Designing a minibinder against a putative methyltransferase

How does a small helical protein hold on to a surface where large, oily side chains sit among charged groups and exposed backbone? It must cover the hydrophobic parts closely while giving any polar group it buries a partner to replace water. This is the problem posed by our site on a putative S-adenosylmethionine-dependent methyltransferase from the FCB group.

Target sequence: MNPGHQVCERESVDCALCGSSRRTVLSVQSTWPVARCSVCGLVYLSERPPESSLATFYGQEYYSAGTTGYRDYAEAFDRYRDVYYSLFERRDRDLRRNVTTGRRLLEVGCAHGFLLNYLRSAGWEVQGVEVSPLASAFARERFGLDVHTGLLEDAPLAASSFDAILLLDVLEHLHRPFDALAGMSRLLKPGGTLVVQCPWELTHWEEVFQAVLRGFRTGSIRPDSIPAHLYFFGPRTLDAMIEKGGFRIRARQSGNYGEIRRRVSPPRIAVGSPLEVAFRFAYFRMGVQRALYGISRRIGLGNGLIRYASPAGA

The binder has 64 residues and meets the target mainly through its second and third helices.

Starting design: MSEELKKFKSDMEELFRQYRSGEIDYETFKGKVQDRALEVAKNPDYRIGAFLILMDLYLAVVAS

Folding the sequences together gives this model.
Amino acid sequence: MNPGHQVCERESVDCALCGSSRRTVLSVQSTWPVARCSVCGLVYLSERPPESSLATFYGQEYYSAGTTGYRDYAEAFDRYRDVYYSLFERRDRDLRRNVTTGRRLLEVGCAHGFLLNYLRSAGWEVQGVEVSPLASAFARERFGLDVHTGLLEDAPLAASSFDAILLLDVLEHLHRPFDALAGMSRLLKPGGTLVVQCPWELTHWEEVFQAVLRGFRTGSIRPDSIPAHLYFFGPRTLDAMIEKGGFRIRARQSGNYGEIRRRVSPPRIAVGSPLEVAFRFAYFRMGVQRALYGISRRIGLGNGLIRYASPAGA
Amino acid sequence: MSEELKKFKSDMEELFRQYRSGEIDYETFKGKVQDRALEVAKNPDYRIGAFLILMDLYLAVVAS
Repeated sequence: MNPGHQVCERESVDCALCGSSRRTVLSVQSTWPVARCSVCGLVYLSERPPESSLATFYGQEYYSAGTTGYRDYAEAFDRYRDVYYSLFERRDRDLRRNVTTGRRLLEVGCAHGFLLNYLRSAGWEVQGVEVSPLASAFARERFGLDVHTGLLEDAPLAASSFDAILLLDVLEHLHRPFDALAGMSRLLKPGGTLVVQCPWELTHWEEVFQAVLRGFRTGSIRPDSIPAHLYFFGPRTLDAMIEKGGFRIRARQSGNYGEIRRRVSPPRIAVGSPLEVAFRFAYFRMGVQRALYGISRRIGLGNGLIRYASPAGA
Repeated sequence: MSEELKKFKSDMEELFRQYRSGEIDYETFKGKVQDRALEVAKNPDYRIGAFLILMDLYLAVVAS
């Protein structure tokens, strides 16, 4: 008998930034309520899976159902290596501009270690922490990287020892973000830099253009982000969480997500009338889309939020 | 231009005015634009016209 997927328990939560229970539900996506705090404006899941159920969402089902997974990431990296290296080279340049105390770097949530391996080859002294046993084993076995399997608080890392800590695409997943931020504050040297990157899922115009051209709904928040993402930051609310976590923001950057995804799952062109096909070709294949992404990033409206912050009390 | 697209253009101009005046913030503005645009785009005959109106609106946002 196939027991089927059991209904996951839910917890009701209040705003992580201010504690208020006052909120407006903006939408319900795949049965999960996306709410905005009426006091501070944080957008979050007001009902979410409990932390104790993470194995159901991030274990075999998360990695094996064809939505994400070890094999999918490794295959994408091999196929799109030049795109990944271009992104990593840009990351390295930005890190060198913003990290001034030295070159010892920790990546929290380093996955399979592709970025971390690149940064080592670029002259960084690197360590990683990764909860996935498969991804962390790959990083150690394939690259010889120093990666701890498990949570940051369990890693044998010395206080005040890192010049940089990378938290890329992680903060929005954390049930206890302030515990993680406090831990990273303790691990940074005086003047060390926390680098946070999160999606700005509610701002990017490209989803509006694509939805109109395709003629069907693409959600403001991607379906595979829910319920994995617990927070949907804007610039103000990301800054507020980092600052409440004991950091002072030194620099802000806009980024773009989706360059790899567009290569892996390109938009369909041959849909609709010949005139619609001509517009889709021009938009998606002749560089209009890429130009709009570039313009959006330059004016601070890219779909990625990047922050460079230092411990406020250290 | 059809009557529906003329109404859509007028709606976009009003939302932009509200955004520029500070009556609504950027995220509210963009969300309302998206919702209205998808309503219009349900009819395939309006999709290209709606796209062109949205491109003009985006360029106005960039210019501001």

All structures and binding changes here are computational predictions, with no measurement to confirm them. Each mutant is made from, and compared with, the working design, meaning the best design so far. Mutations are always in the binder.

At the start, binder helix 2 lies along target T203, W205 and V208. Binder helix 3 also reaches W205 and covers a hydrophobic surface that includes target F209, L213, F279 and L292.

1. The mutation F51I, in helix 3, decreases predicted affinity. The phenylalanine ring sits among target F209, L213, F279 and Y283. Isoleucine keeps L213 and F279 and picks up target V212, but no longer reaches the rings of F209 and Y283. A shorter, branched side chain probably fills this aromatic pocket less well, and gains elsewhere, including a salt bridge from binder K30 to target E207, do not compensate. F51 stays.

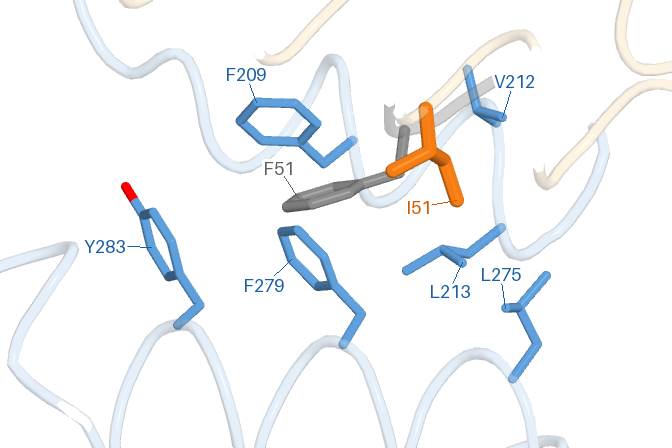
F51I among target F209, L213, F279 and Y283, with the old side chain in gray, the new one in orange and target residues in blue. These views use one predicted model apiece and draw its polar contacts as dashes; only those that persist from model to model count as bonds in the text.

2. With F51P at the same position, predicted affinity decreases sharply. The binder can no longer be placed reliably on the target, so there are no new contacts to read. Proline removes the aromatic ring and lacks the amide hydrogen needed for a helical hydrogen bond, so it may disturb helix 3 as well as vacate the pocket. The working design is unchanged.

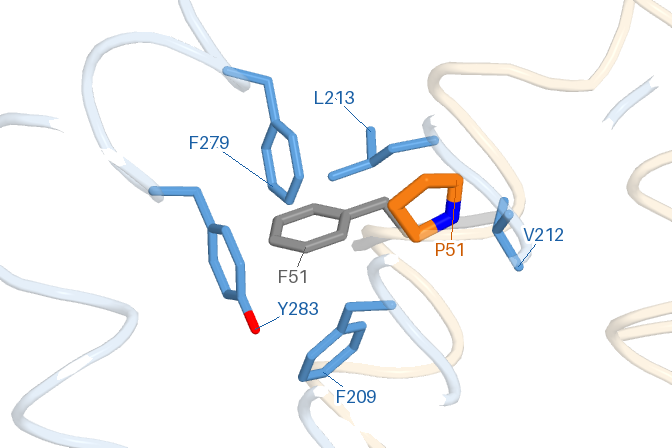
F51P with target F209, V212, L213, F279 and Y283.

3. This mutant combines G31W and Q34R in helix 2, and predicted affinity increases. Glycine has no consistent partner on the target, whereas tryptophan lies against target L26, L202 and S220. Arginine preserves glutamine's contact with target V208, reaches S220 and donates a hydrogen bond to the backbone of target G219. Both larger side chains plausibly help by widening the interface, though their shares cannot be separated here. The gain comes despite a lost salt bridge between binder R47 and target E276. Both mutations enter the working design.

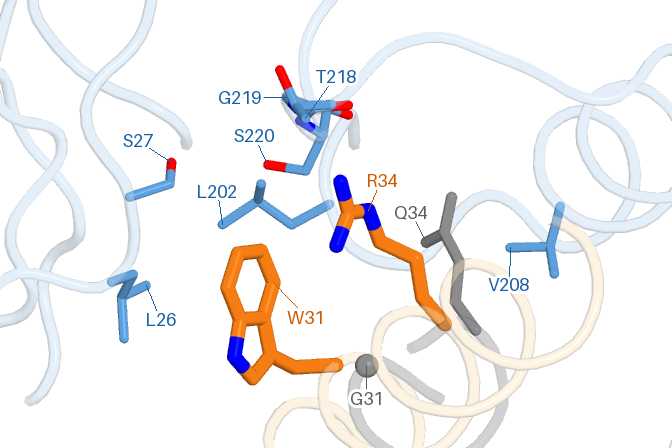
G31W and Q34R with target L26, L202, V208, G219 and S220.

4. Predicted affinity decreases when W31L in helix 2 is paired with L54I in helix 3. Leucine at binder position 31 only grazes target L26 and L202, where tryptophan rests firmly. Isoleucine at 54 retains target F209 and V212 and adds W205 and V208. The loss of the broad indole ring looks the likelier cause, but isoleucine is also a poorer helix former than leucine, and neither mutation is tested alone. Neither is kept.

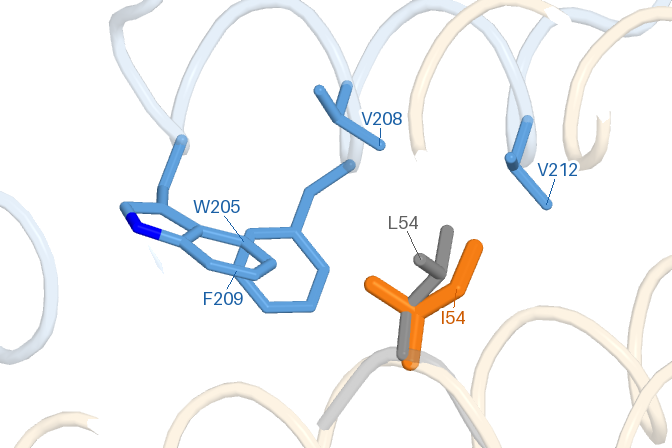
L54I with target W205, V208, F209 and V212.

5. T28D, in helix 2, leaves predicted affinity essentially unchanged. The threonine's hydrogen bond to target R36 becomes a salt bridge from aspartate, but binder D25 loses its own salt bridge to that arginine. One carboxylate seems simply to replace the other, which shows why a new interaction must be weighed against whatever it displaces. The working design retains T28.

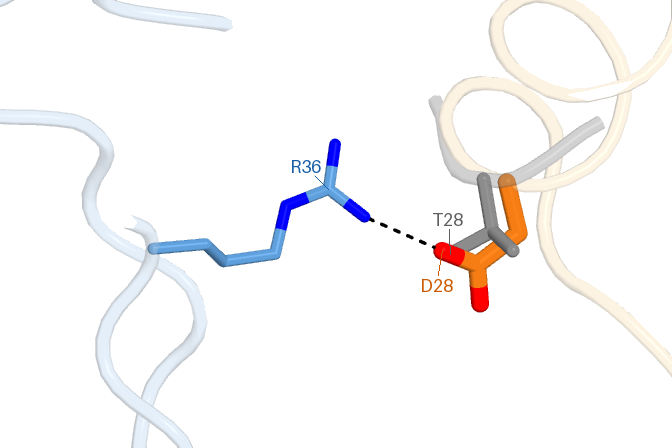
T28D beside target R36.

6. Introducing R34F into helix 2 decreases predicted affinity. Phenylalanine finds hydrophobic neighbors in target L202, V208 and I221, but gives up arginine's contact with target S220 and its hydrogen bond to the G219 backbone. Binder W31 also loses touch with S220. Arginine probably suits this mixed surface because it offers both a nonpolar stem and a polar tip. R34 remains.

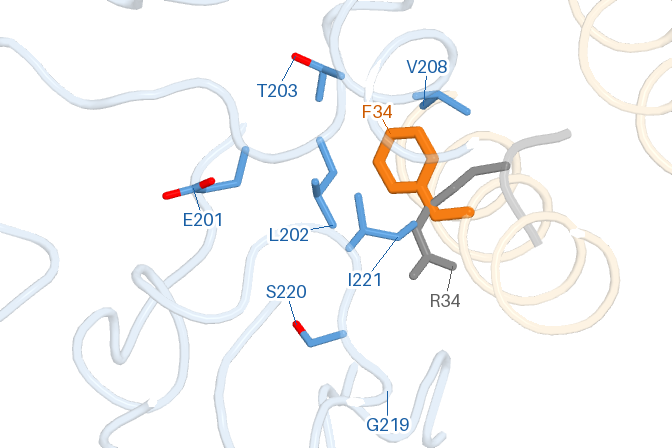
R34F with target L202, V208, G219, S220 and I221.

7. For V61T, near the end of helix 3, predicted affinity decreases. In the working design, valine leans against target W205, while threonine makes no lasting contact with the target. The two side chains have nearly the same shape, with a hydroxyl in place of a methyl, so the result suggests that nonpolar character matters beside this ring. Valine is retained.

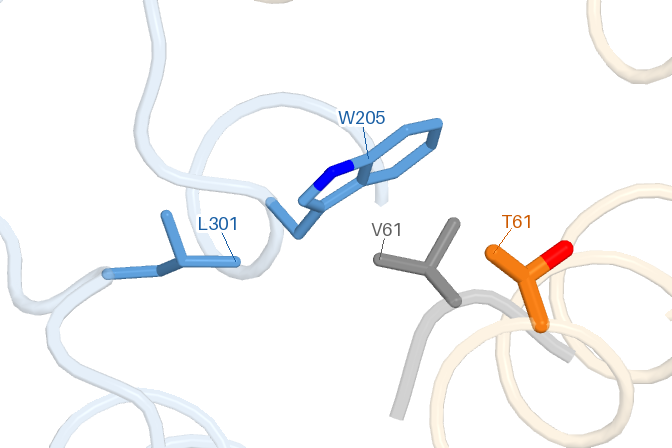
V61T near target W205 and L301.

8. The helix 2 mutant E27G shows a decrease in predicted affinity. Glutamate touches target T203 and forms hydrogen bonds with target W200 and the backbone of G234. Glycine offers only a faint contact with target L202, and binder D25, W31 and V61 also lose interactions. Removing a polar anchor while making the helix more flexible may loosen the fit beyond the mutated position. E27 stays.

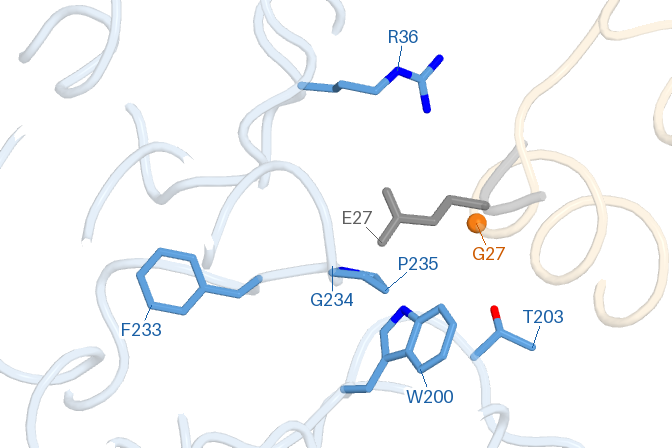
E27G with target R36, W200, T203 and G234.

9. With Y58K in helix 3, predicted affinity increases. Tyrosine contacts target W205, F209 and L292, and forms hydrogen bonds to the S296 side chain and the backbone of L292 and S296. Lysine gives up L292 and the backbone bonds, yet still lies along both target rings, still bonds to S296 and adds a salt bridge to target E206. The likely advantage is that its methylene chain does much of the ring's work while its amine pairs with a nearby charge. Contacts also shift in helix 2, where binder W31 gains target V43 and T203. K58 joins the working design.

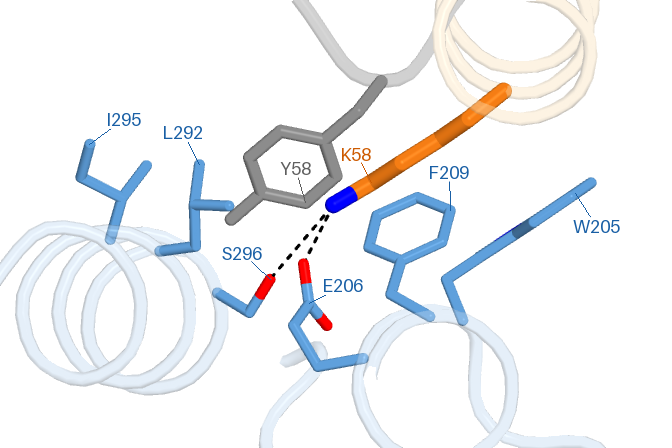
Y58K with target W205, E206, F209, L292 and S296.

10. L38K, in helix 2, increases predicted affinity. Leucine touches target A211, whereas lysine lies against target F216. Binder A37 and A41 now meet F216 too, and binder D45 is no longer close to the like-charged target E276. Lysine forms no salt bridge here, so the benefit may come from better coverage of the F216 ring and reduced repulsion. The mutation is carried forward.

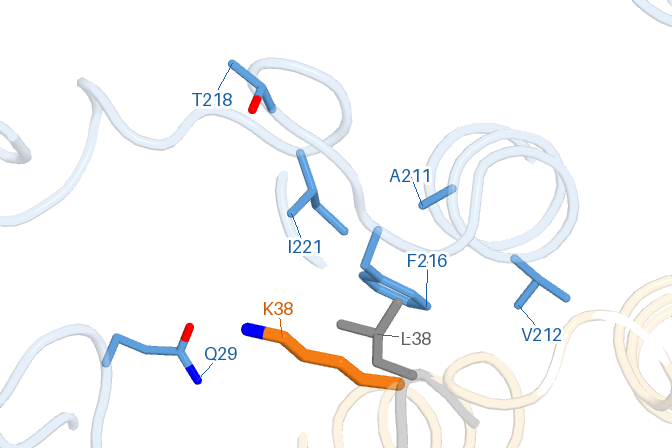
L38K with target A211, V212 and F216.

11. The mutation F51W, in helix 3, brings a large decrease in predicted affinity. Tryptophan has the same target neighbors as phenylalanine, namely F209, L213, F279 and Y283, so the local contacts do not explain the result. Farther away, binder K30 loses its hydrogen bond to the target T203 backbone and its contact with target W205, and binder W31 loses T203. The bulkier ring may shift how the whole binder sits. The working design keeps F51.

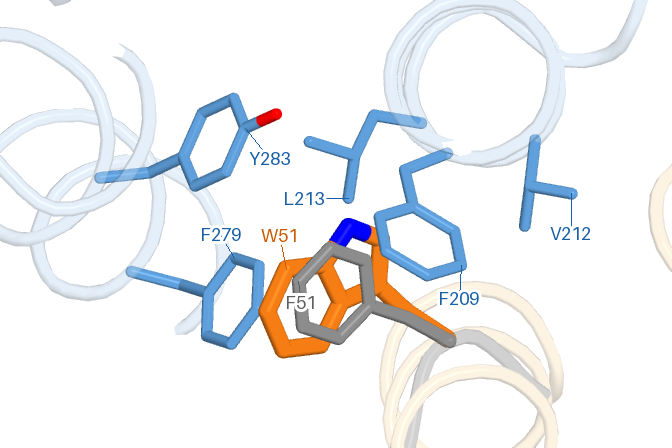
F51W among target F209, L213, F279 and Y283.

12. When R34F and K38L are made together in helix 2, predicted affinity decreases greatly. By this stage, binder R34 forms a hydrogen bond with target Q29 and touches T203 and V208. Phenylalanine contacts target T203 and I221 but cannot supply that bond. Leucine at binder position 38 trades target F216 for glancing contact with A211 and G219, and binder A37 loses F216 as well. Mutants 6 and 10 separately favor arginine and lysine at these positions, so both mutations probably contribute. Both are discarded.

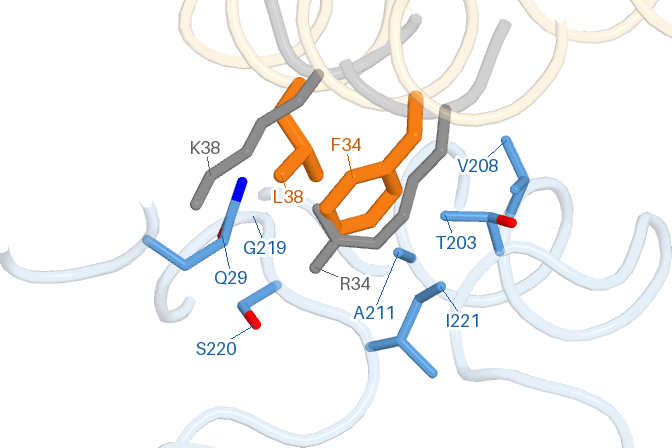
R34F and K38L with target Q29, T203, V208, A211, G219 and I221.

13. Combining W31G with K38L restores two starting residues in helix 2, and predicted affinity decreases steeply. No dependable bound arrangement emerges. In the working design, W31 nestles among target L26, S27, Q29, V34, V43, L202, T203 and F232, while K38 covers target F216. Glycine has no side chain to fill the tryptophan's place, which plausibly accounts for much of the loss, although the accompanying mutation prevents a clean assignment. W31 and K38 both stay.

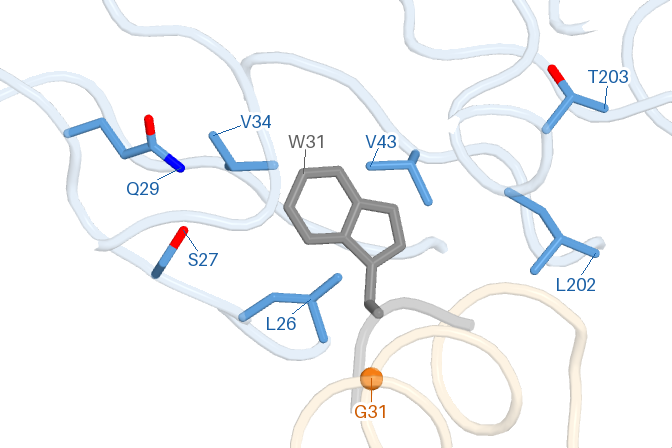
W31G with target L26, S27, Q29, V34, V43, L202 and T203.

14. Predicted affinity decreases with K30I in helix 2. Isoleucine maintains lysine's contacts with target T203 and W205 but cannot reproduce its hydrogen bond to the T203 backbone. Binder D25 and E27 gain polar interactions with target R236, while binder R47 and V61 lose target L213 and W205, respectively. The lysine's bond may therefore help set the position of both helices. K30 is retained.

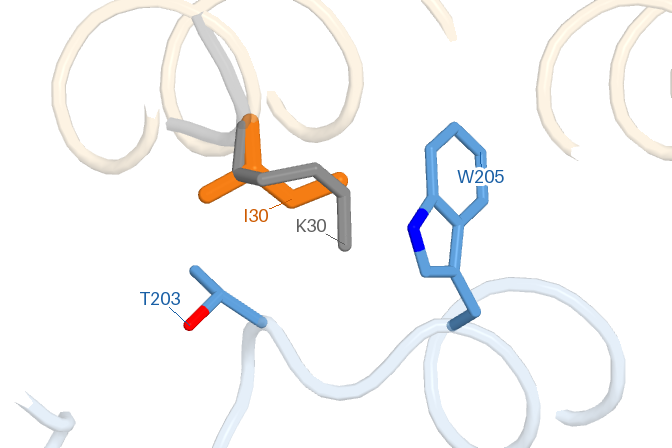
K30I beside target T203 and W205, with the old binder superimposed on the new pose.

The best design overall is mutant 10, which carries G31W, Q34R, L38K and Y58K. Its predicted affinity is far higher than that of the starting design, and its interface is modelled with confidence.

Final design: MSEELKKFKSDMEELFRQYRSGEIDYETFKWKVRDRAKEVAKNPDYRIGAFLILMDLKLAVVAS

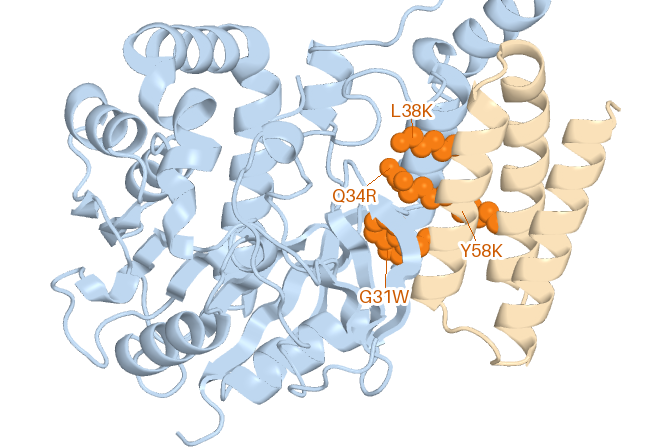
The final complex, with the target in pale blue, the binder in pale orange and the side chains that differ from the start as orange spheres.

The predictions for this target favor an aromatic anchor on each contacting helix. At binder position 31, tryptophan spans the target's strands and neighboring loops, although its support comes only from paired mutations. At position 51, phenylalanine suits the pocket of target F209, L213, F279 and Y283 better than isoleucine, and far better than tryptophan or proline. Nonpolar valine is preferred to threonine at binder position 61, beside target W205.

Around these anchors, the predictions favor long side chains with polar tips. Binder E27 bonds to target W200, binder K30 to the target T203 backbone, binder R34 to target Q29, and binder K58 to target E206 and S296, while binder K38 rests on target F216. They argue against shrinking binder position 27 or 31, and against the more hydrophobic residues tried at 30, 34, 38 and 58, even though each of those positions borders an oily patch of the target.